Q: The target is uroporphyrinogen decarboxylase from Bacteroidota: MKTLIDILGWSGSAFIIIAYGFTLIENKKFLNYGKYLNLIGGLFIAINCYYYNAIPPFVTNLLWSIIATLTIYKNRNRRKTI

The starting design is an 89-residue minibinder: SLAAQAEVAKKMIPIAFAPEDGMSELDLMIKDDADEIEMKQLLLDEMEKEGGGGQEQFAMGQMRAEIRVNRKFLAEMKAEKAKREAAAQ

Predicted starting complex, target first:
Amino acid sequence: MKTLIDILGWSGSAFIIIAYGFTLIENKKFLNYGKYLNLIGGLFIAINCYYYNAIPPFVTNLLWSIIATLTIYKNRNRRKTI
Amino acid sequence: SLAAQAEVAKKMIPIAFAPEDGMSELDLMIKDDADEIEMKQLLLDEMEKEGGGGQEQFAMGQMRAEIRVNRKFLAEMKAEKAKREAAAQ
């Protein structure tokens, strides 16, 4: 259990860092890829934080993932019309 | 705090699900980017209010960068809309 949780925390952190790099490229395609990385990374870090009873970062990462989910959902509804 | 963060989450729901009737595709893209900025700004404001250690400071920097880039694209889309409206006259 602990080893899996630690792997999730490190993997999630890597996804978030990659998403940050994609944001700095300032390209709409990479920004969109970054939304999925933010979703997955945020969830992984939130799971890790919840396991270790780190409640403030758990909630922050969960909100991060919620924003990513909402923006992906809205983007899917619009991308088909472009 | 947990209560403050829950309040931020509650504010995001109306932004994401606001009525969109009668909007063009470009208007919807503009609205989506503006809504994304607003939701991210709400989270950023709460994070800045709470403060925190190095991880939180890094996350705030990332959120600021995301907002900055989103605002750039928002301005570009608004300029495109104005261009289309001028061409339609």
């Amino acid at each position: 259990m602990k080893t899996l949780i630690d792997i999730l925390g490190w993997s999630g952190s890597a996804f978030i860092i990659i998403a940050y790099g994609f944001t700095l490229i300032e390209n709409k395609k990479f920004l969109n890829y970054g939304k999925y990385l933010n979703l997955i990374g945020g969830l992984f870090i939130a799971i890790n934080c919840y396991y270790y009873n780190a409640i403030p970062p758990f909630v922050t990462n969960l909100l991060w993932s919620i924003i990513a989910t909402l923006t992906i959902y809205k983007n899917r509804n619009r991308r088909k019309t472009i | 705090s947990l209560a403050a963060q829950a309040e931020v989450a509650k504010k995001m729901i109306p932004i994401a699900f606001a009525p969109e009737d009668g909007m063009s595709e470009l208007d919807l893209m503009i609205k989506d980017d503006a809504d994304e900025i607003e939701m991210k700004q709400l989270l950023l404001d709460e994070m800045e209010k709470e403060g925190g250690g190095g991880q939180e400071q890094f996350a705030m920097g990332q959120m600021r960068a995301e907002i900055r880039v989103n605002r750039k694209f928002l301005a570009e889309m608004k300029a495109e809309k104005a261009k289309r409206e001028a061409a339609a006259q």

How does it sit?

A: Binder helices 1 and 2 lie against target L63, W64, I67 and L70, with acidic residues near target K74 and R78. Helix 3 runs past target Y20, T23 and E26. All structures and binding outcomes here are computed predictions, not measurements. Each design is compared with the reference, the best so far.

Q: Binder M12 touches target I67, D32 forms salt bridges with target K74 and R78, and Q55 has no stable partner. Is M12A/D32M/Q55T a poorer binder than the start?

A: Yes, it is predicted to be far poorer. No reliable bound arrangement emerges. Lost packing and charge pairing may contribute, but no single mutation can be blamed.

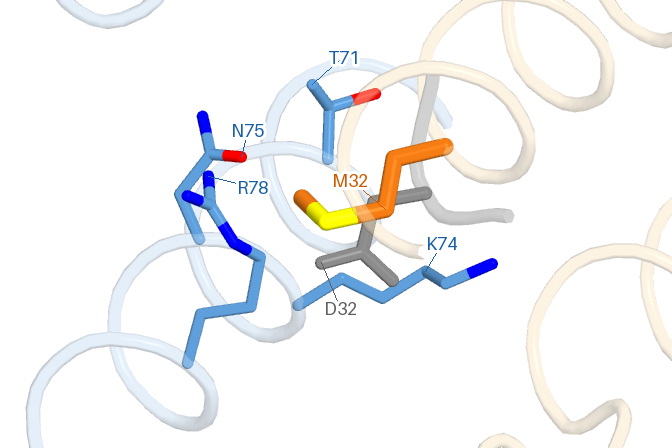
D32M near target K74 and R78, with the old side chain gray, the new one orange and target residues blue. Throughout, dashed lines are the polar contacts of just the one model drawn; some don't hold up in repeat predictions, and the text doesn't count them.

Q: Binder V69 rests against target T23, E26 and L31. Does V69A damage binding?

A: It does; predicted binding suffers. The binder's placement becomes uncertain, perhaps because alanine is too short to fill that patch.

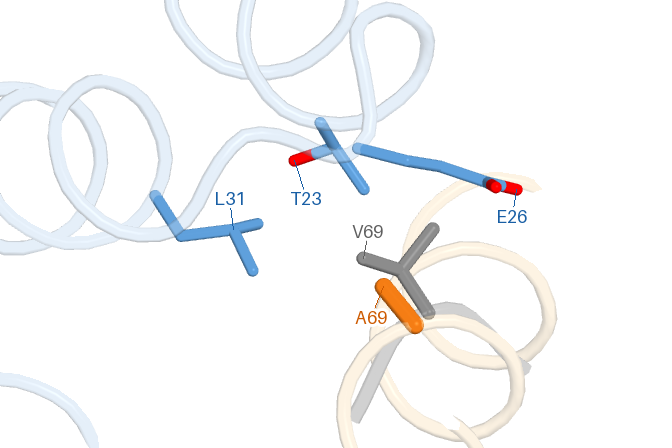
V69A with target T23, E26 and L31.

Q: Binder E25 grazes target T81 and I82. Before I order E25K, does it hurt?

A: No, it is predicted to be essentially neutral. Lysine leans on target I82, while binder A59 loses target W64. Charge seems to matter little here.

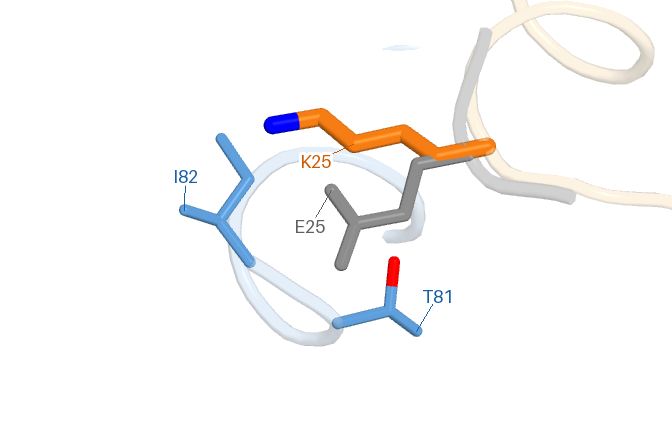
E25K beside target T81 and I82.

Q: Binder M39, in helix 2, meets target I67. Is M39S expected to enhance or reduce affinity?

A: It is expected to reduce it greatly. There is no dependable complex to inspect, but small, polar serine probably cannot replace methionine against a hydrophobic surface.

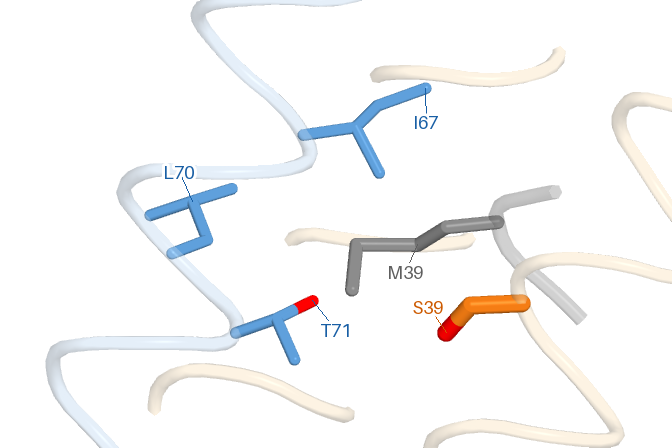
M39S with target I67, L70 and T71.

Q: Binder Q62 contacts target Y20 and W64, and hydrogen-bonds to target N38 and the I16 backbone. Is Q62H stronger or weaker?

A: Stronger in the prediction, so it becomes the reference. Histidine nestles among target I16, A19, Y20 and W64 without those hydrogen bonds, and binder A59 loosens from W64. Glutamine's flexible, polar amide may be a poor match for this largely nonpolar pocket.

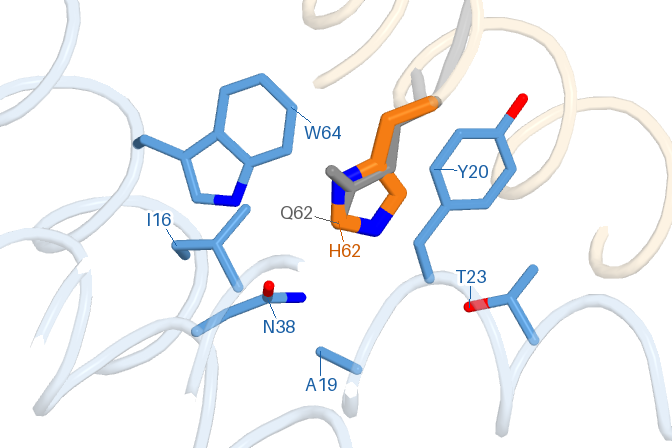
Q62H among target I16, A19, Y20, N38 and W64.

Q: Binder Q5, in helix 1, touches target V59. Is Q5K enhancing, neutral or detrimental?

A: Neutral, as modelled. Lysine reaches target P56 and V59 and hydrogen-bonds to T60, but contacts elsewhere come and go, possibly cancelling any benefit.

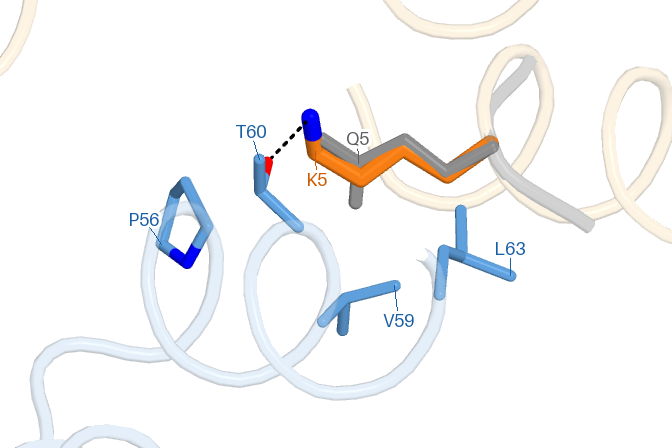
Q5K near target P56, V59 and T60.

Q: Binder F73 lies against target E26 and L31. Is F73L a poorer binder than the reference?

A: No, it is predicted to be equivalent. Leucine only brushes target K28 and L31, and binder E36 loses its salt bridge to target K35. The aromatic ring appears dispensable.

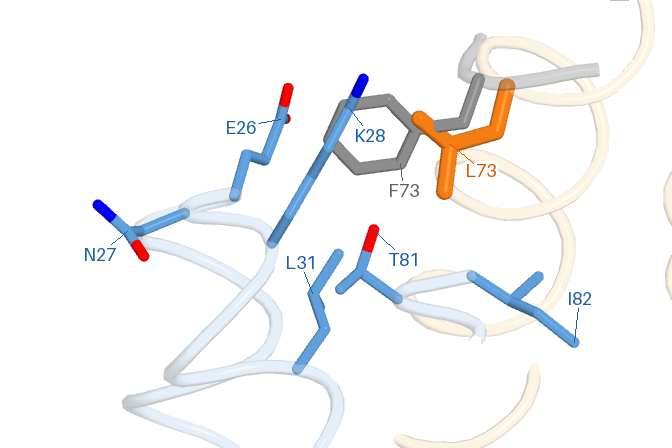
F73L with target E26, K28 and L31.

Q: Binder I15 hardly reaches target K74. Does I15Q damage binding?

A: It doesn't; computed binding is stable. Glutamine makes equally faint contact, so this helix 1 position probably contributes little.

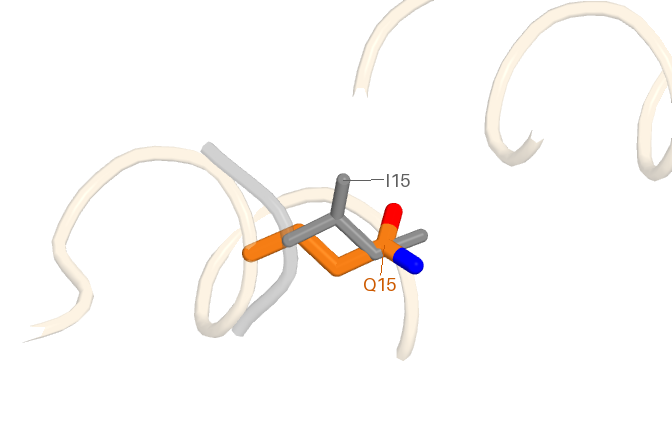
I15Q, with no target residue close enough to draw.

Q: Binder K31 sits near target K74, another positive charge. Would ordering K31E cost me binding?

A: No, the prediction is essentially neutral. Glutamate pairs with target R78, but neighbouring binder D32 stops packing against target K74. The acidic patch may simply redistribute its contacts.

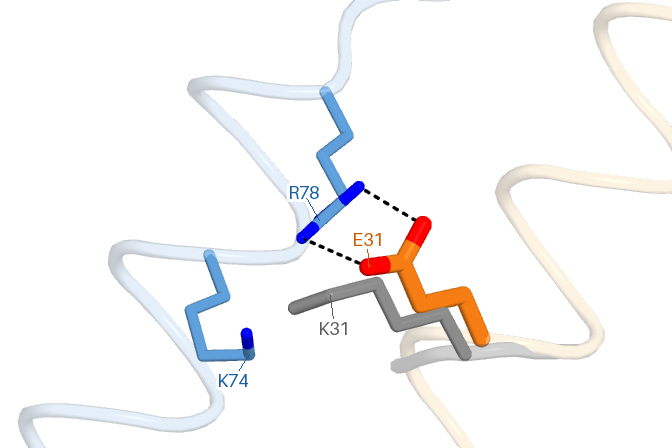
K31E near target K74 and R78.

Q: Binder E20, in a loop, forms a salt bridge with target R78. Should E20D raise or lower affinity?

A: It is expected to do neither. Aspartate keeps the bridge, suggesting the loop accommodates a shorter acid.

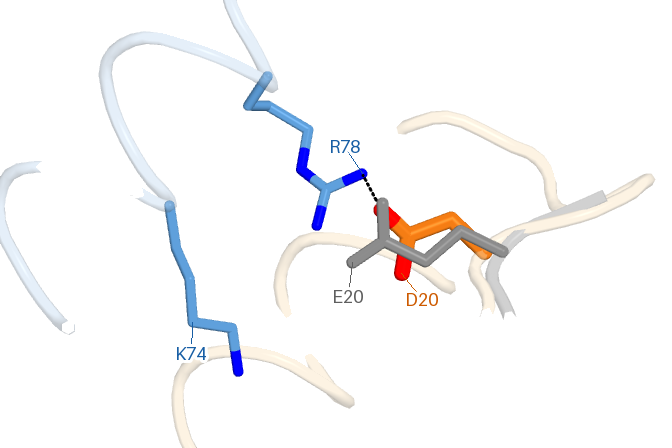
E20D with target K74 and R78.

Q: The reference still carries only Q62H, its histidine touching target I16, A19, Y20 and W64. Is H62A stronger or weaker?

A: Neither; it is predicted to be about on par, and H62 stays. Alanine keeps only target Y20, while binder A59 regains target W64. The earlier gain may therefore owe more to removing glutamine than to adding a ring.

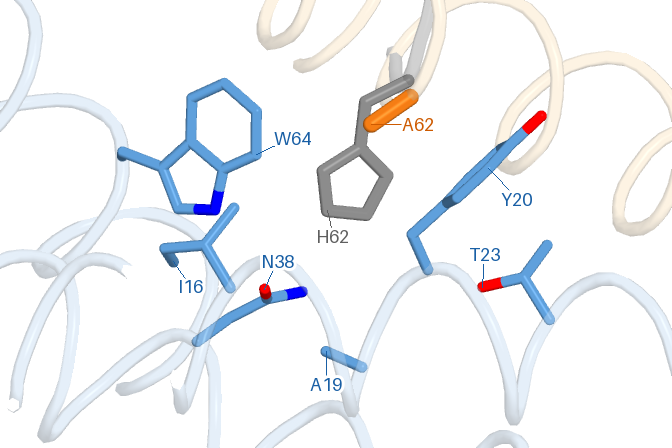
H62A among target I16, A19, Y20 and W64.

Q: In this reference, binder E25 skims target R79. How would you classify E25D?

A: Neutral for predicted affinity. Aspartate just brushes target T81, with small shifts elsewhere. Like E25K, this suggests a tolerant edge position.

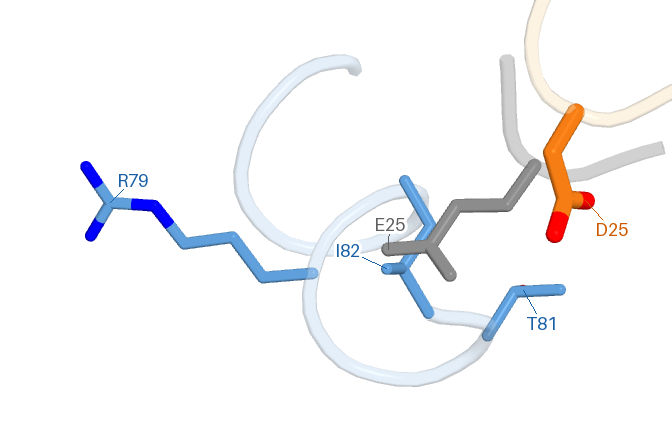
E25D near target R79, T81 and I82.

Q: Binder L28 contacts target R78, E56 has no consistent partner, and A59 grazes target W64. Is L28K/E56Q/A59L a poorer binder?

A: No, it is predicted to be better, and all three mutations join the reference. Binder K28 still contacts target R78, Q56 meets target P57 and hydrogen-bonds to T60, and L59 settles against target W64. Binder Q55 also gains a hydrogen bond to target N61, among other shifts. A closer fit of helix 3 is plausible, but no mutation's share is isolated.

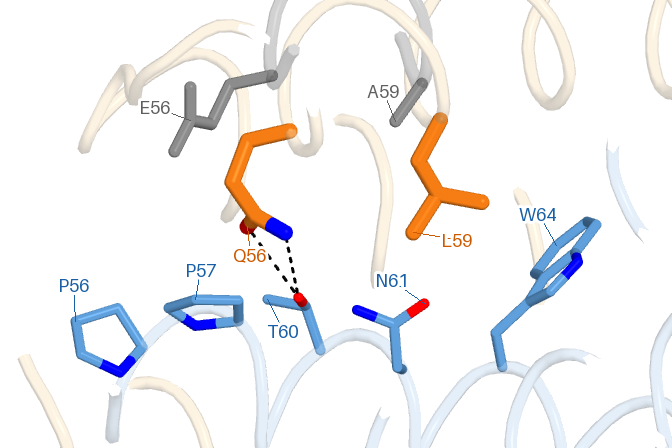
E56Q and A59L with target P57, T60, N61 and W64.

Q: Binder Q5 still rests on target V59. Does Q5Y damage binding?

A: It doesn't; predicted binding improves, and Y5 is carried forward. Tyrosine spans target V59, T60 and L63, and binder E25 gains a hydrogen bond to the target R79 backbone. A broad ring probably covers this mostly nonpolar patch better than glutamine or lysine.

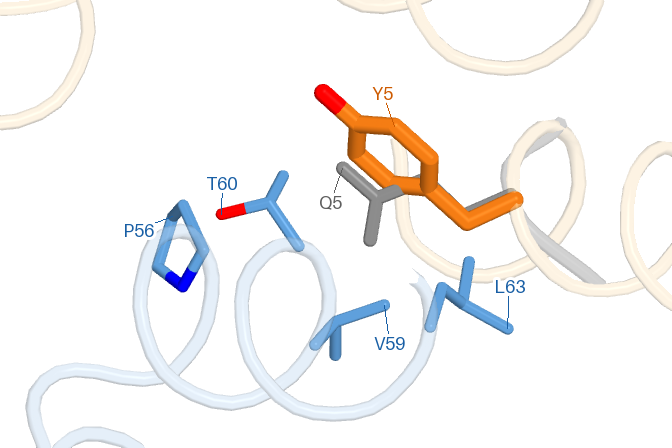
Q5Y beside target V59, T60 and L63.

Q: Binder K72, in helix 3, forms a salt bridge with target E26. Before K72A goes on my order sheet, does it hurt?

A: Yes, predicted binding suffers. Alanine has no lasting target contact, and binder F73 also loses target E26. The charge pair likely holds this part of the helix in place.

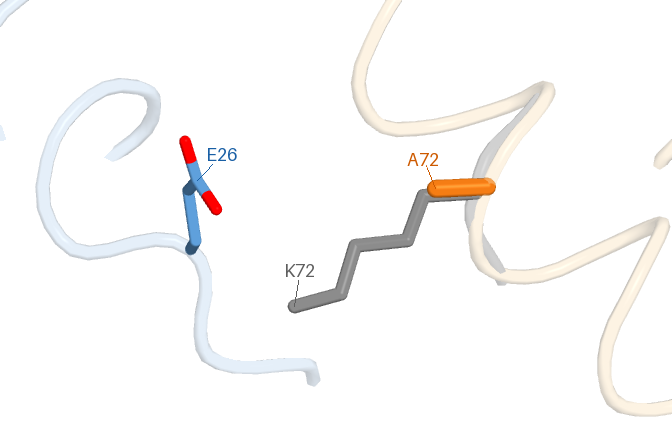
K72A with target E26.

Q: Binder A16, in helix 1, sits against target L70. Is A16K expected to enhance or reduce affinity?

A: A large reduction is expected. Lysine touches target L70 and K74, with a backbone hydrogen bond to K74. Despite some gains elsewhere, binder F17, M29 and D35 lose packing against target Y73, I82 and K74, respectively. A long, positive side chain probably crowds this spot and repels K74.

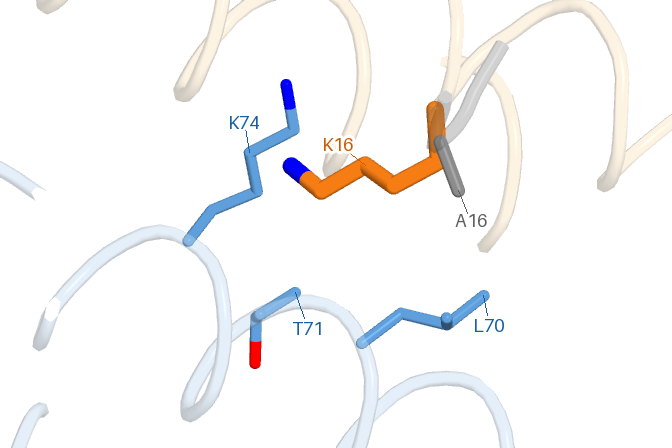
A16K near target L70, T71 and K74.

Q: Which design is best overall?

A: Q5Y/L28K/E56Q/A59L/Q62H, which is predicted to bind far better than the start and has a confidently modelled interface.

Its sequence is: SLAAYAEVAKKMIPIAFAPEDGMSELDKMIKDDADEIEMKQLLLDEMEKEGGGGQQQFLMGHMRAEIRVNRKFLAEMKAEKAKREAAAQ

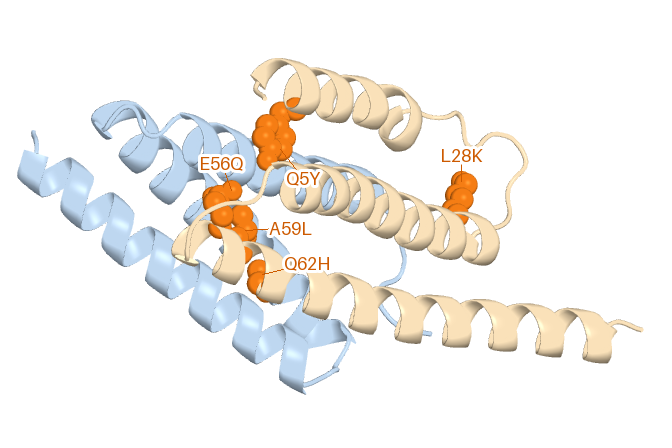
The final complex, with the target pale blue, the binder pale orange and side chains that differ from the start as orange spheres.

Q: What does this target want from a binder?

A: The predictions favor nonpolar cover along target V59, L63, W64, I67 and L70. On the binder, that means an aromatic ring at 5, a small residue at 16 and a long hydrophobic one at 39. Along helix 3, they favor valine at 69, a positive charge at 72 facing target E26, and histidine or alanine over glutamine at 62. Binder K28, Q56 and L59 are supported only as a group, as is keeping M12, D32 and Q55.

Binder positions 15, 20, 25, 31 and 73 tolerate the mutations tried, and an added salt bridge need not help. The predictions argue against shrinking binder M39 or V69, removing the K72 charge, or putting lysine at 16 beside target K74.